The surface this antibody Fv covers combines charged and aromatic side chains on helices with the exposed backbone of neighboring loops. It belongs to the probable DNA replication complex GINS protein PSF1 (gins1) of Dictyostelium discoideum.

Target sequence: MFTKTAIELIKELRGTDSIPHYNDTSIKATIDEMIALYEDLIKTITEHKEQKKEPFYLQHAITFHNSINRDKRCILAYLNERLNRIKEYRWSSGQSLLPDQLKERLSQNEIQFFSEYDKILTEYNSKVGLDLTIDPQPPKELYIEVRVIKELGEVVLNSGCTVNLNLNTTHFLKRSDITNLVKNGSLEHII

Starting Fv: VH: QVQLVQSGAEVKKPGASVKVSCKAFGYTFTGYYMHWVRQAPGQGLEWVGWIYPNSGGTKYAQKFQGRVTMTRDTSISTAYMELSRLRSDDTAVYYCARLGDSYRSSGFYFDYWGQGTMVTVSS VL: DIQMTQSPSSVSASVGDRVTIACRASQSIDNYLNWYQQRPGKAPQLLIYAASSLQSGVPSRFSGSGSGTDFTLTINSLQPEDFATYYCQQYYSTPYTFGGGTKLEIK

Predicted structure:
């Protein structure tokens, strides 16, 4: 069955909220499959031109073509999603250095991407006089509007009041009660 | 509900080997690194190493390199740690611990631990 | 290897007290530091990750601070369930290392 290895790459990402180890083996296997499918496609086209009139050659050619495209799309989606997660990590950590556990999961190209992305952020922050990834100066407002990014359910505030922080809901809350939740990404400040 | 259940206590003589198991429940076993941490009686915590169940890849603290082997059986969601050439100072509780992390937070931490396996090495 | 030095090694305190525990790394670890609580006979439980971020379900009386080499765990208004041993742990570089622990005992 074509494209099984490529689909498993996508399933690996969907099965976790982390950055899994770069799956070099499955990527190589998917590329090898694409090469084999391309050879079969060319053989099918060549045999049709020479012999003509094989009634199902088009169905075979379409199958090979669609399988190659599916493998290609899966690999590109896998790599792009990994890069998106690396970018989000840089924002959430606020740090220019990768810890060993994450670094060991990344390909060399992905480590280089992180370094160049960090350089761009550092240069931008320097030019605007802000550090977008370090905890900024405390806002002057006592209450802020936030959106719930992670389902938290019922939360008891310092005042003893209970508030329901359901996914995708918005709330107007005292900043001092929710600073850690905004910092860890459970809540998003709405400007 | 995530749970890690370890094999029972072991008593071994110096020079023997011990193999501790850690069975995972309630999550995709192959999606998370599994770490091993030990604690000698009355002492602090010491990291032994990790295994990534998807690939079977491992990393060991240098202190244990050559004596520890970590393996897994993905069909029964179980990780193993084998420690050979046991010495009396290997007497400790051995924990398996799942590494939790999210790219949306910056944390890498042991979010779930097994109950611990006491390994006693005495002559 | 990165050494983690924890102080004090033990503290005697009463319910309602404020306790501060220090942890120092032998080199900069940015904010890659966790705090664990361990009750007797139990496995450790995460309190704080990334130096200052509270784990879900951890009471707000716990707080962490610090960056670089010097870190602090603070427990405001001790409760009876807080009498345990506390460990810091760096996760910047392998081998991952823990502080020697701070045993918090009831006075």
């Amino acid at each position: 069955m074509f494209t099984k290895t490529a689909i498993e790459l996508i399933k690996e990402l969907r099965g976790t909220d982390s950055i899994p180890h770069y799956n070099d083996t499955s990527i190589k296997a998917t590329i090898d499959e694409m090469i084999a499918l391309y050879e079969d496609l060319i053989k099918t086209i060549t045999e049709h031109k020479e012999q003509k009139k094989e009634p199902f050659y088009l169905q075979h050619a379409i199958t090979f073509h669609n399988s190659i495209n599916r493998d290609k799309r899966c690999i590109l989606a896998y790599l792009n999603e990994r890069l998106n997660r690396i970018k989000e990590y840089r924002w959430s950590s606020g740090q220019s250095l990768l810890p060993d556990q994450l670094k060991e999961r990344l390909s060399q190209n992905e480590i280089q991407f992180f370094s160049e992305y960090d350089k761009i952020l550092t240069e931008y922050n320097s030019k605007v006089g802000l550090d977008l990834t370090i905890d900024p100066q405390p806002p002057k407002e006592l209450y802020i509007e936030v959106r719930v990014i992670k389902e938290l359910g019922e939360v008891v505030l310092n005042s003893g009041c209970t508030v329901n922080l359901n996914l995708n809901t918005t709330h107007f809350l005292k900043r001092s009660d929710i600073t850690n939740l905004v910092k860890n990404g459970s809540l998003e400040h709405i400007i | 509900q995530v749970q890690l259940v370890q094999s029972g206590a072991e008593v071994k003589k110096p020079g023997a080997s011990v193999k501790v198991s850690c069975k995972a429940f309630g999550y995709t076993f192959t999606g998370y690194y599994m770490h091993w941490v030990r604690q000698a009686p009355g002492q602090g915590l010491e990291w032994v190493g990790w295994i990534y169940p998807n690939s079977g890849g491992t990393k060991y603290a240098q202190k244990f390199q050559g004596r520890v082997t970590m393996t897994r059986d993905t069909s029964i969601s179980t990780a193993y740690m084998e420690l050979s050439r046991l010495r009396s100072d290997d007497t400790a509780v051995y924990y398996c611990a799942r590494l939790g992390d999210s790219y949306r937070s910056s944390g890498f931490y042991f979010d779930y631990w097994g109950q611990g396996t006491m390994v006693t090495v005495s002559s | 290897d990165i050494q983690m030095t924890q102080s004090p090694s033990s503290v005697s305190a009463s319910v309602g007290d404020r306790v501060t525990i220090a942890c120092r790394a032998s080199q900069s670890i940015d904010n890659y530091l966790n705090w664990y609580q361990q009750r007797p006979g139990k496995a450790p439980q995460l309190l704080i990750y990334a130096a200052s971020s509270l784990q879900s379900g951890v009471p707000s009386r716990f707080s962490g601070s610090g960056s670089g080499t010097d870190f602090t765990l603070t427990i405001n208004s001790l409760q009876p369930e807080d009498f345990a041993t506390y460990y810091c742990q760096q996760y910047y570089s392998t081998p991952y290392t823990f502080g020697g622990g701070t045993k918090l005992e009831i006075k």

Binder residues are marked HC (heavy chain) or LC (light chain), and unmarked residues are the target's. Numbering runs sequentially along each chain rather than by an antibody scheme. All structures and outcomes here come from computation, not measurement.

At the start, HC CDR3 reaches from target Asp17 across to Tyr89 and Arg105, while the LC loops follow the stretch from Gln95 to Gln101. Each mutant is compared with its parent, the best design so far.

## Mutant 1

Q: What does LC Asp30→Ser + LC Ser53→Phe do?

A: The pair is predicted to be neutral, so the parent stays. In CDR1, LC Ser30 adds a hydrogen bond to target Gln95, though LC Asn31 stops touching that residue. In CDR2, previously idle LC position 53 now lays its ring against target Cys161, Val163 and Leu173, and nearby hydrogen bonds form. Reaching an extra hydrophobic patch need not improve a design.

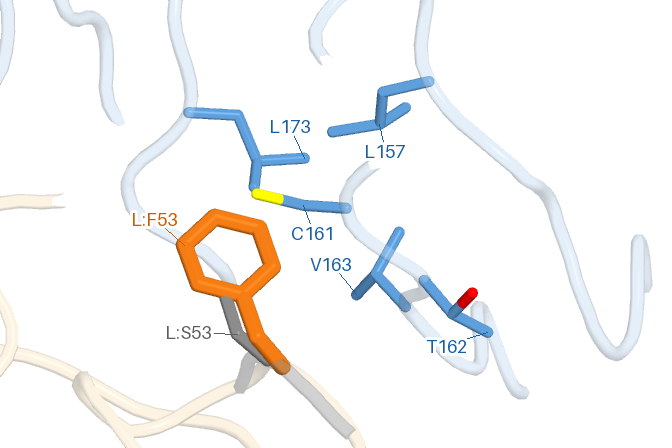
LC Ser53→Phe near target Cys161, Val163 and Leu173, with the parent overlaid on the new pose, the old side chain gray, the new one orange and target residues blue. These views use one predicted model apiece and draw its polar contacts as dashes; only those that persist from model to model count as bonds in the text.

## Mutant 2

Q: How does LC Asp30→Ser + LC Gln55→Glu fare?

A: Predicted binding is essentially unchanged, and neither substitution is kept. This time LC Ser30 only grazes target Gln95, and LC position 55 has no lasting contact with either side chain. Elsewhere, a new hydrogen bond to target Thr16 comes with the loss of bonds to Tyr89 and the Asp17 backbone.

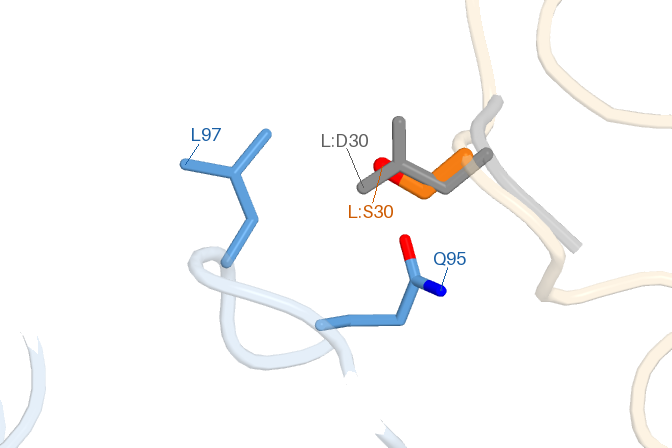
LC Asp30→Ser beside target Gln95 and Leu97.

## Mutant 3

Q: What happens with LC Asp30→Thr alone?

A: It brings a predicted gain and becomes the parent. Threonine rests against target Gln95 just as aspartate does, so the contacts do not explain the difference. Possibly an uncharged side chain sits more comfortably here, where the aspartate has no salt bridge to repay its partial burial.

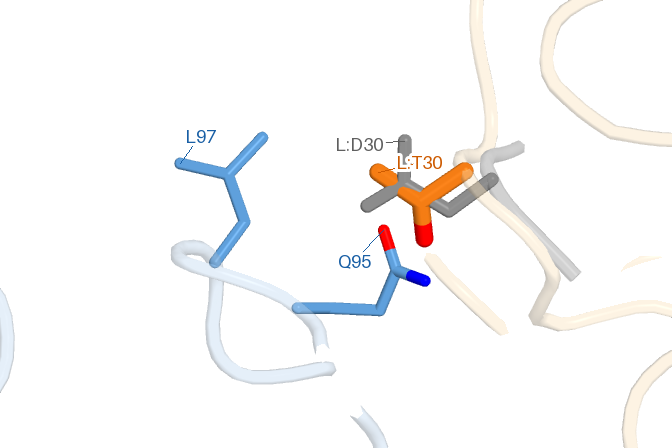
LC Asp30→Thr with target Gln95 and Leu97.

## Mutant 4

Q: What follows from LC Ser53→Trp + LC Thr94→Tyr?

A: A large predicted loss follows, and the pair is dropped. In the parent, LC Ser53 has no steady partner, while LC Thr94 in CDR3 hydrogen-bonds to target Asp100 through both backbone and side chain. The mutant cannot be placed reliably on the target, so its contacts cannot tell us whether one bulky ring or both cause the trouble.

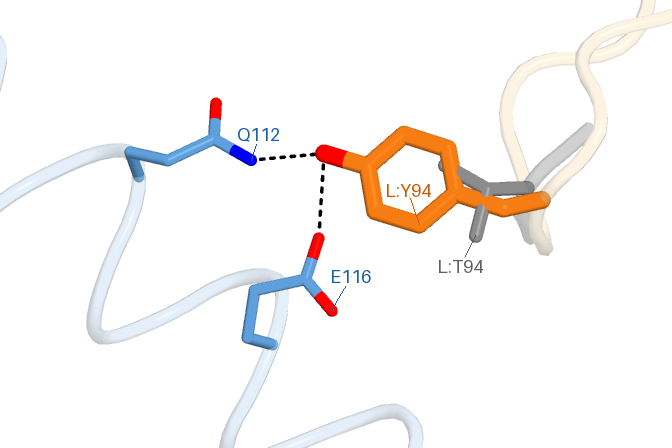
LC Thr94→Tyr with target Gln112 and Glu116, the parent overlaid on the new pose.

## Mutant 5

Q: How does LC Thr30→Ser + LC Tyr32→Trp compare with the parent?

A: It is predicted to weaken binding and is set aside. LC Tyr32 hydrogen-bonds to target Tyr89 and the Leu97 backbone. Tryptophan spreads over Gln95, Leu97, Leu98 and Pro99 but makes neither bond. LC Ser30 bonds to Gln95, while a salt bridge from HC Arg104 to target Glu88 disappears. The missing tyrosine hydroxyl is a plausible cost, although the serine may contribute.

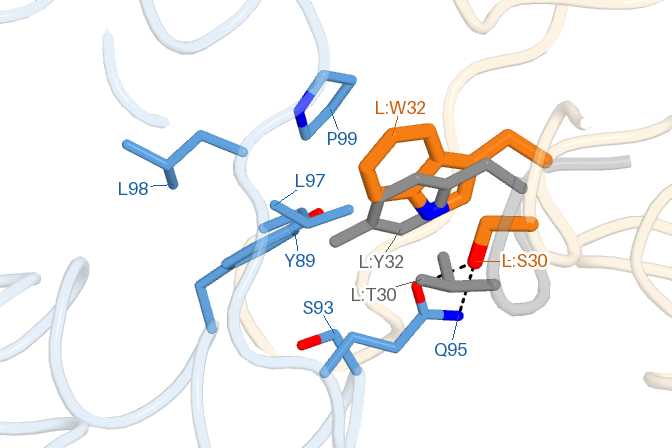
LC Thr30→Ser + LC Tyr32→Trp among target Tyr89, Gln95, Leu97 and Pro99.

## Mutant 6

Q: What is the effect of HC Gly107→Ala + LC Thr30→Ser?

A: The combination is predicted to be deleterious, so the parent stands. HC position 107 in CDR3 has no stable target contact before or after, and LC Ser30 still lies against Gln95. Yet the binder shifts, gaining a hydrogen bond to target Ser18 and losing the bridge to Glu88. Glycine may allow a loop shape that alanine disfavors, but its effect is not isolated.

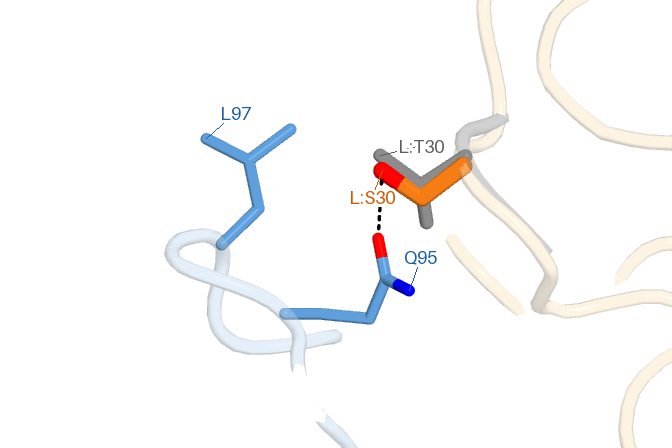
LC Thr30→Ser near target Gln95 and Leu97, the parent overlaid on the new pose.

## Mutant 7

Q: And HC Ser102→Asn + LC Thr30→Ser?

A: Little changes in predicted binding, and the parent is retained. HC Asn102 gives up both of the serine's hydrogen bonds to target Asp17, while LC Ser30 bonds to Gln95. The pose moves, and HC Lys59 loses its salt bridge to target Glu104. New hydrogen bonds from HC Tyr33 to His21 and Glu104, and from HC Trp50 to Glu104, may compensate.

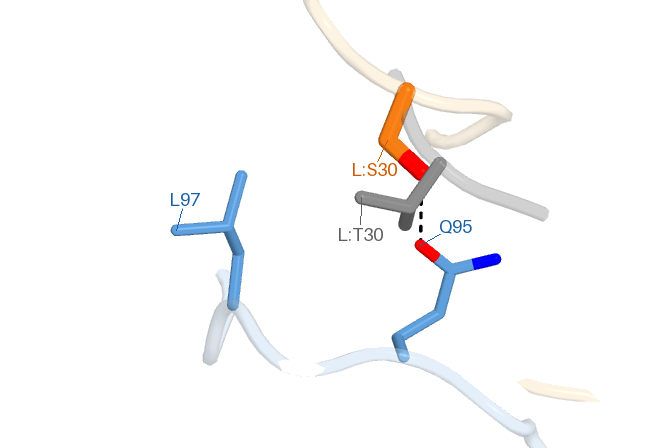
LC Thr30→Ser alongside target Gln95 and Leu97.

## Mutant 8

Q: What comes of HC Asn54→Lys + LC Ser28→Asp + LC Thr30→Ser?

A: The result is a predicted loss, and none is carried forward. HC position 54 in CDR2 goes from no steady contact to a salt bridge with target Glu12. LC Ser30 adds a hydrogen bond to Gln95, and LC position 28 stays out of contact. These additions leave the loss unexplained. LC Thr30→Ser now appears in three losing mutants and one neutral one, so removing the threonine methyl may carry a cost.

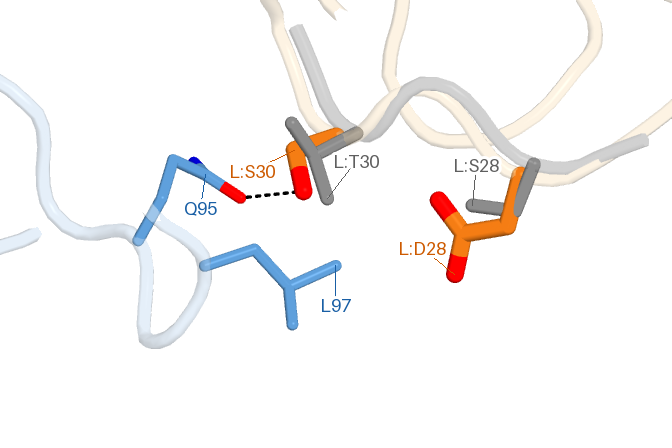
LC Ser28→Asp + LC Thr30→Ser with target Gln95 and Leu97.

## Mutant 9

Q: How does HC Leu99→Gln + LC Thr94→Tyr + LC Tyr96→Trp turn out?

A: It is predicted to strengthen binding, and all three substitutions enter the parent. These CDR3 positions converge on target Gln101. HC Gln99 replaces leucine's nonpolar contact with a hydrogen bond, which suits the target's amide, and LC Trp96 presses against Gln101 where tyrosine only brushes it. LC Tyr94 keeps the backbone bond to Asp100 and trades the side-chain bond for one to Glu104, its ring lying along Asp100, Gln101 and Glu104.

No single substitution can take the credit. Since LC Tyr94 also occurs in mutant 4, that loss probably reflects LC Trp53 or the different combination of residues.

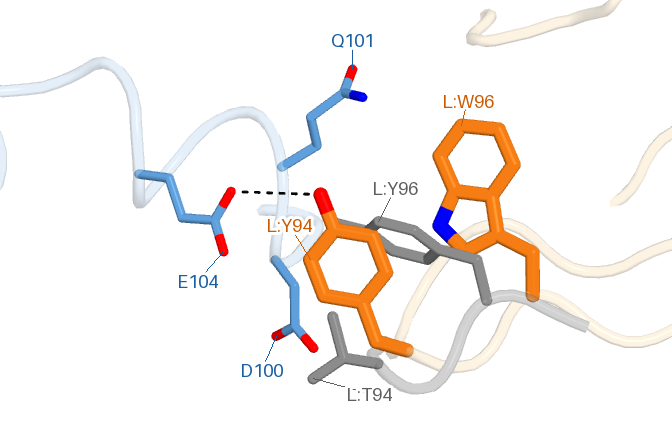
LC Thr94→Tyr + LC Tyr96→Trp with target Asp100, Gln101 and Glu104.

## Mutant 10

Q: What does HC Arg104→Lys + HC Ser105→Asn change?

A: The prediction is neutral, leaving the parent in place. Lysine keeps the charge but loses arginine's salt bridge to target Asp17, perhaps because of its shorter reach. HC position 105 skims Ser92 either way. Renewed contacts from HC Tyr33 to target Arg105 and from HC Phe108 to Tyr89 may offset the missing bridge.

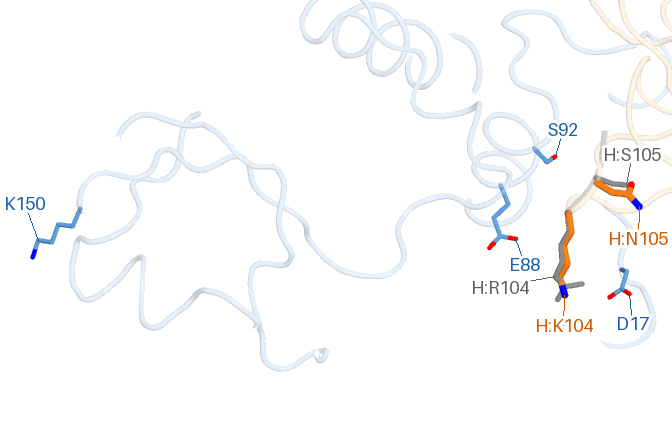
HC Arg104→Lys + HC Ser105→Asn near target Asp17, Glu88 and Ser92.

## Mutant 11

Q: What about HC Ser106→Ala?

A: Neither gain nor loss is predicted, and serine stays. Alanine fits against the same target residues, Tyr89, Ser92 and Ser93. A backbone hydrogen bond to Tyr89 goes, while the loop finds new backbone bonds to target Asn158 and Ser159. The hydroxyl appears dispensable.

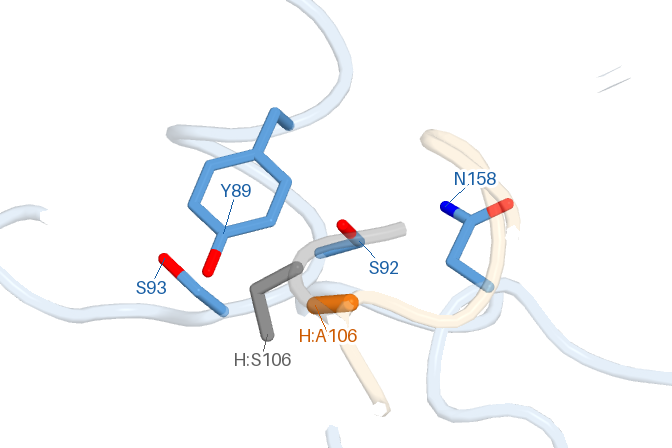
HC Ser106→Ala among target Tyr89, Ser92, Ser93 and Asn158.

## Mutant 12

Q: Where does HC Gly100→Val + LC Thr30→Gly lead?

A: It gives a slight predicted gain and becomes the parent. HC Val100, like the glycine, has no steady target contact, and LC Gly30 gives up most of threonine's contact with Gln95 and Leu97. Elsewhere, HC Tyr33 engages target Arg105 and HC Phe108 regains Tyr89, while one hydrogen bond each to Asp17 and Tyr89 is lost. The benefit may be indirect, perhaps from valine stiffening the loop, but neither substitution is tested alone.

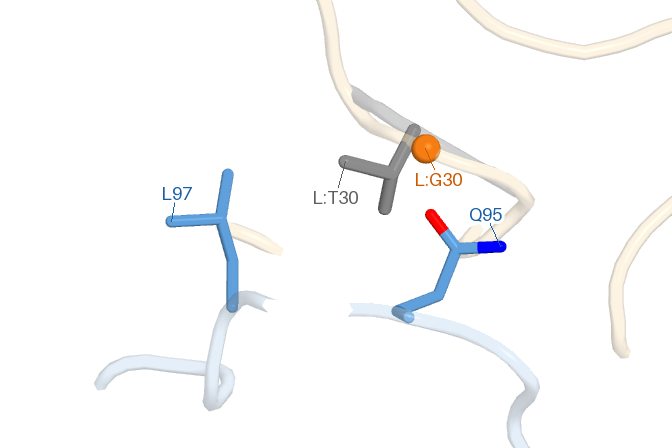
LC Thr30→Gly beside target Gln95 and Leu97.

## Mutant 13

Q: What is the outcome of HC Asp101→Ile?

A: This substitution is predicted to weaken binding and is discarded. The aspartate forms a salt bridge with target Arg105 and a hydrogen bond with Ser18. Isoleucine still touches Arg105 but can make neither bond, and its loop neighbors lose their hydrogen bonds to the Asp17 backbone. New contacts with Glu88, Tyr89 and Ser92 apparently cannot replace what the carboxylate provides.

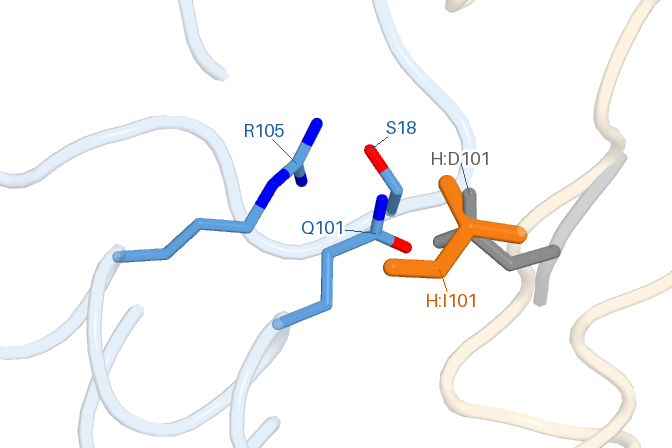
HC Asp101→Ile with target Ser18, Gln101 and Arg105, the parent overlaid on the new pose.

## Mutant 14

Q: How does the design respond to HC Tyr33→Thr?

A: Predicted binding holds about level, and the parent remains. This CDR1 tyrosine lies against target Gln101 and Arg105 and hydrogen-bonds to the latter, whereas threonine scarcely reaches Gln101. Elsewhere, a bond to Asp17 returns and one to Ser18 goes. The ring seems less important than its contacts suggest.

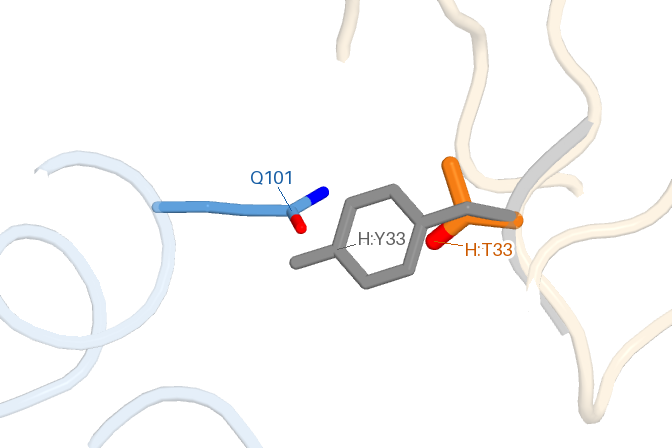
HC Tyr33→Thr near target Gln101, the parent overlaid on the new pose.

## Mutant 15

Q: What results from HC Ser105→Asn + LC Trp96→Tyr?

A: The pair is predicted to be neutral and is not adopted. Before and after, HC position 105 makes only glancing contact with target Ser92, as does LC position 96 with Gln101. HC Tyr33 releases target Arg105, while HC CDR3 adds contacts with Tyr89 and Ser92. That tyrosine can return suggests LC Trp96 is not essential in this parent.

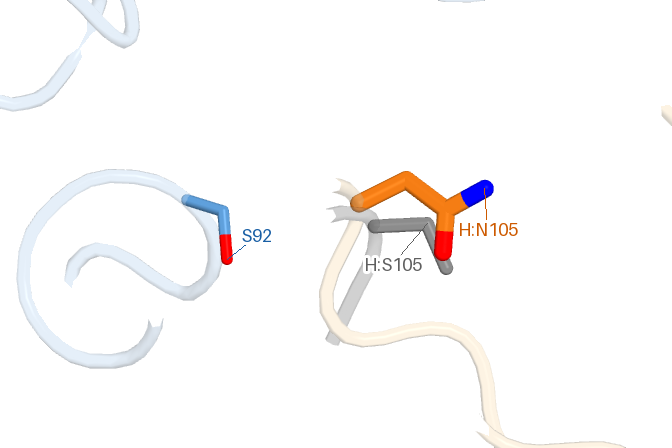
HC Ser105→Asn near target Ser92, the parent overlaid on the new pose.

## What the predictions favor

The best design is mutant 12, a large predicted gain over the start. It carries HC Leu99→Gln + HC Gly100→Val + LC Asp30→Gly + LC Thr94→Tyr + LC Tyr96→Trp, and its interface is modelled with confidence.

Final Fv: VH: QVQLVQSGAEVKKPGASVKVSCKAFGYTFTGYYMHWVRQAPGQGLEWVGWIYPNSGGTKYAQKFQGRVTMTRDTSISTAYMELSRLRSDDTAVYYCARQVDSYRSSGFYFDYWGQGTMVTVSS VL: DIQMTQSPSSVSASVGDRVTIACRASQSIGNYLNWYQQRPGKAPQLLIYAASSLQSGVPSRFSGSGSGTDFTLTINSLQPEDFATYYCQQYYSYPWTFGGGTKLEIK

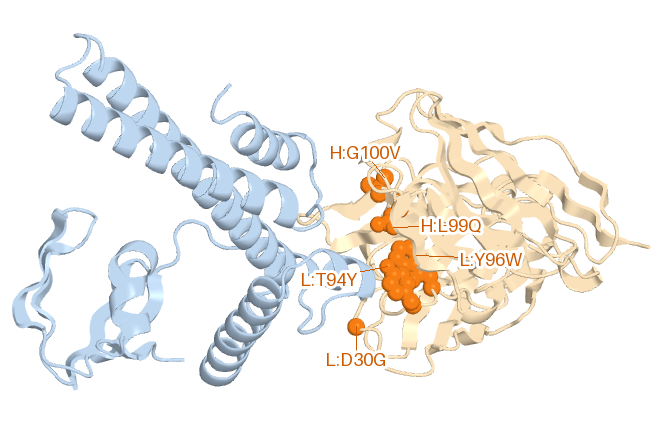
The final complex, with the target pale blue, the binder pale orange and side chains that differ from the start as orange spheres.

The predictions favor an acidic side chain at HC position 101, linking target Arg105 and Ser18. Around it, the modelled interface rests on aromatics: HC Tyr103 against Ile19, Arg85 and Glu88, and HC Phe108, LC Tyr32 and LC Tyr92 around Pro99. Near target Asp100, Gln101 and Glu104, the favored combination includes HC Gln99 and LC Tyr94, pairing hydrogen bonds with ring packing. At LC position 30, threonine is preferred to aspartate and glycine works alongside HC Val100, while no serine variant brings a gain.

HC positions 33 and 104 to 106 and LC position 96 tolerate the alternatives tried. The predictions argue against swapping HC Asp101 for a hydrophobic residue and, less certainly because other substitutions accompany them, against tryptophan at LC position 32 or 53 and alanine at HC position 107. Mutants that reach outward to target Glu12 or the Val163 patch show no predicted benefit, so matching the chemistry of the central site looks more promising than widening it.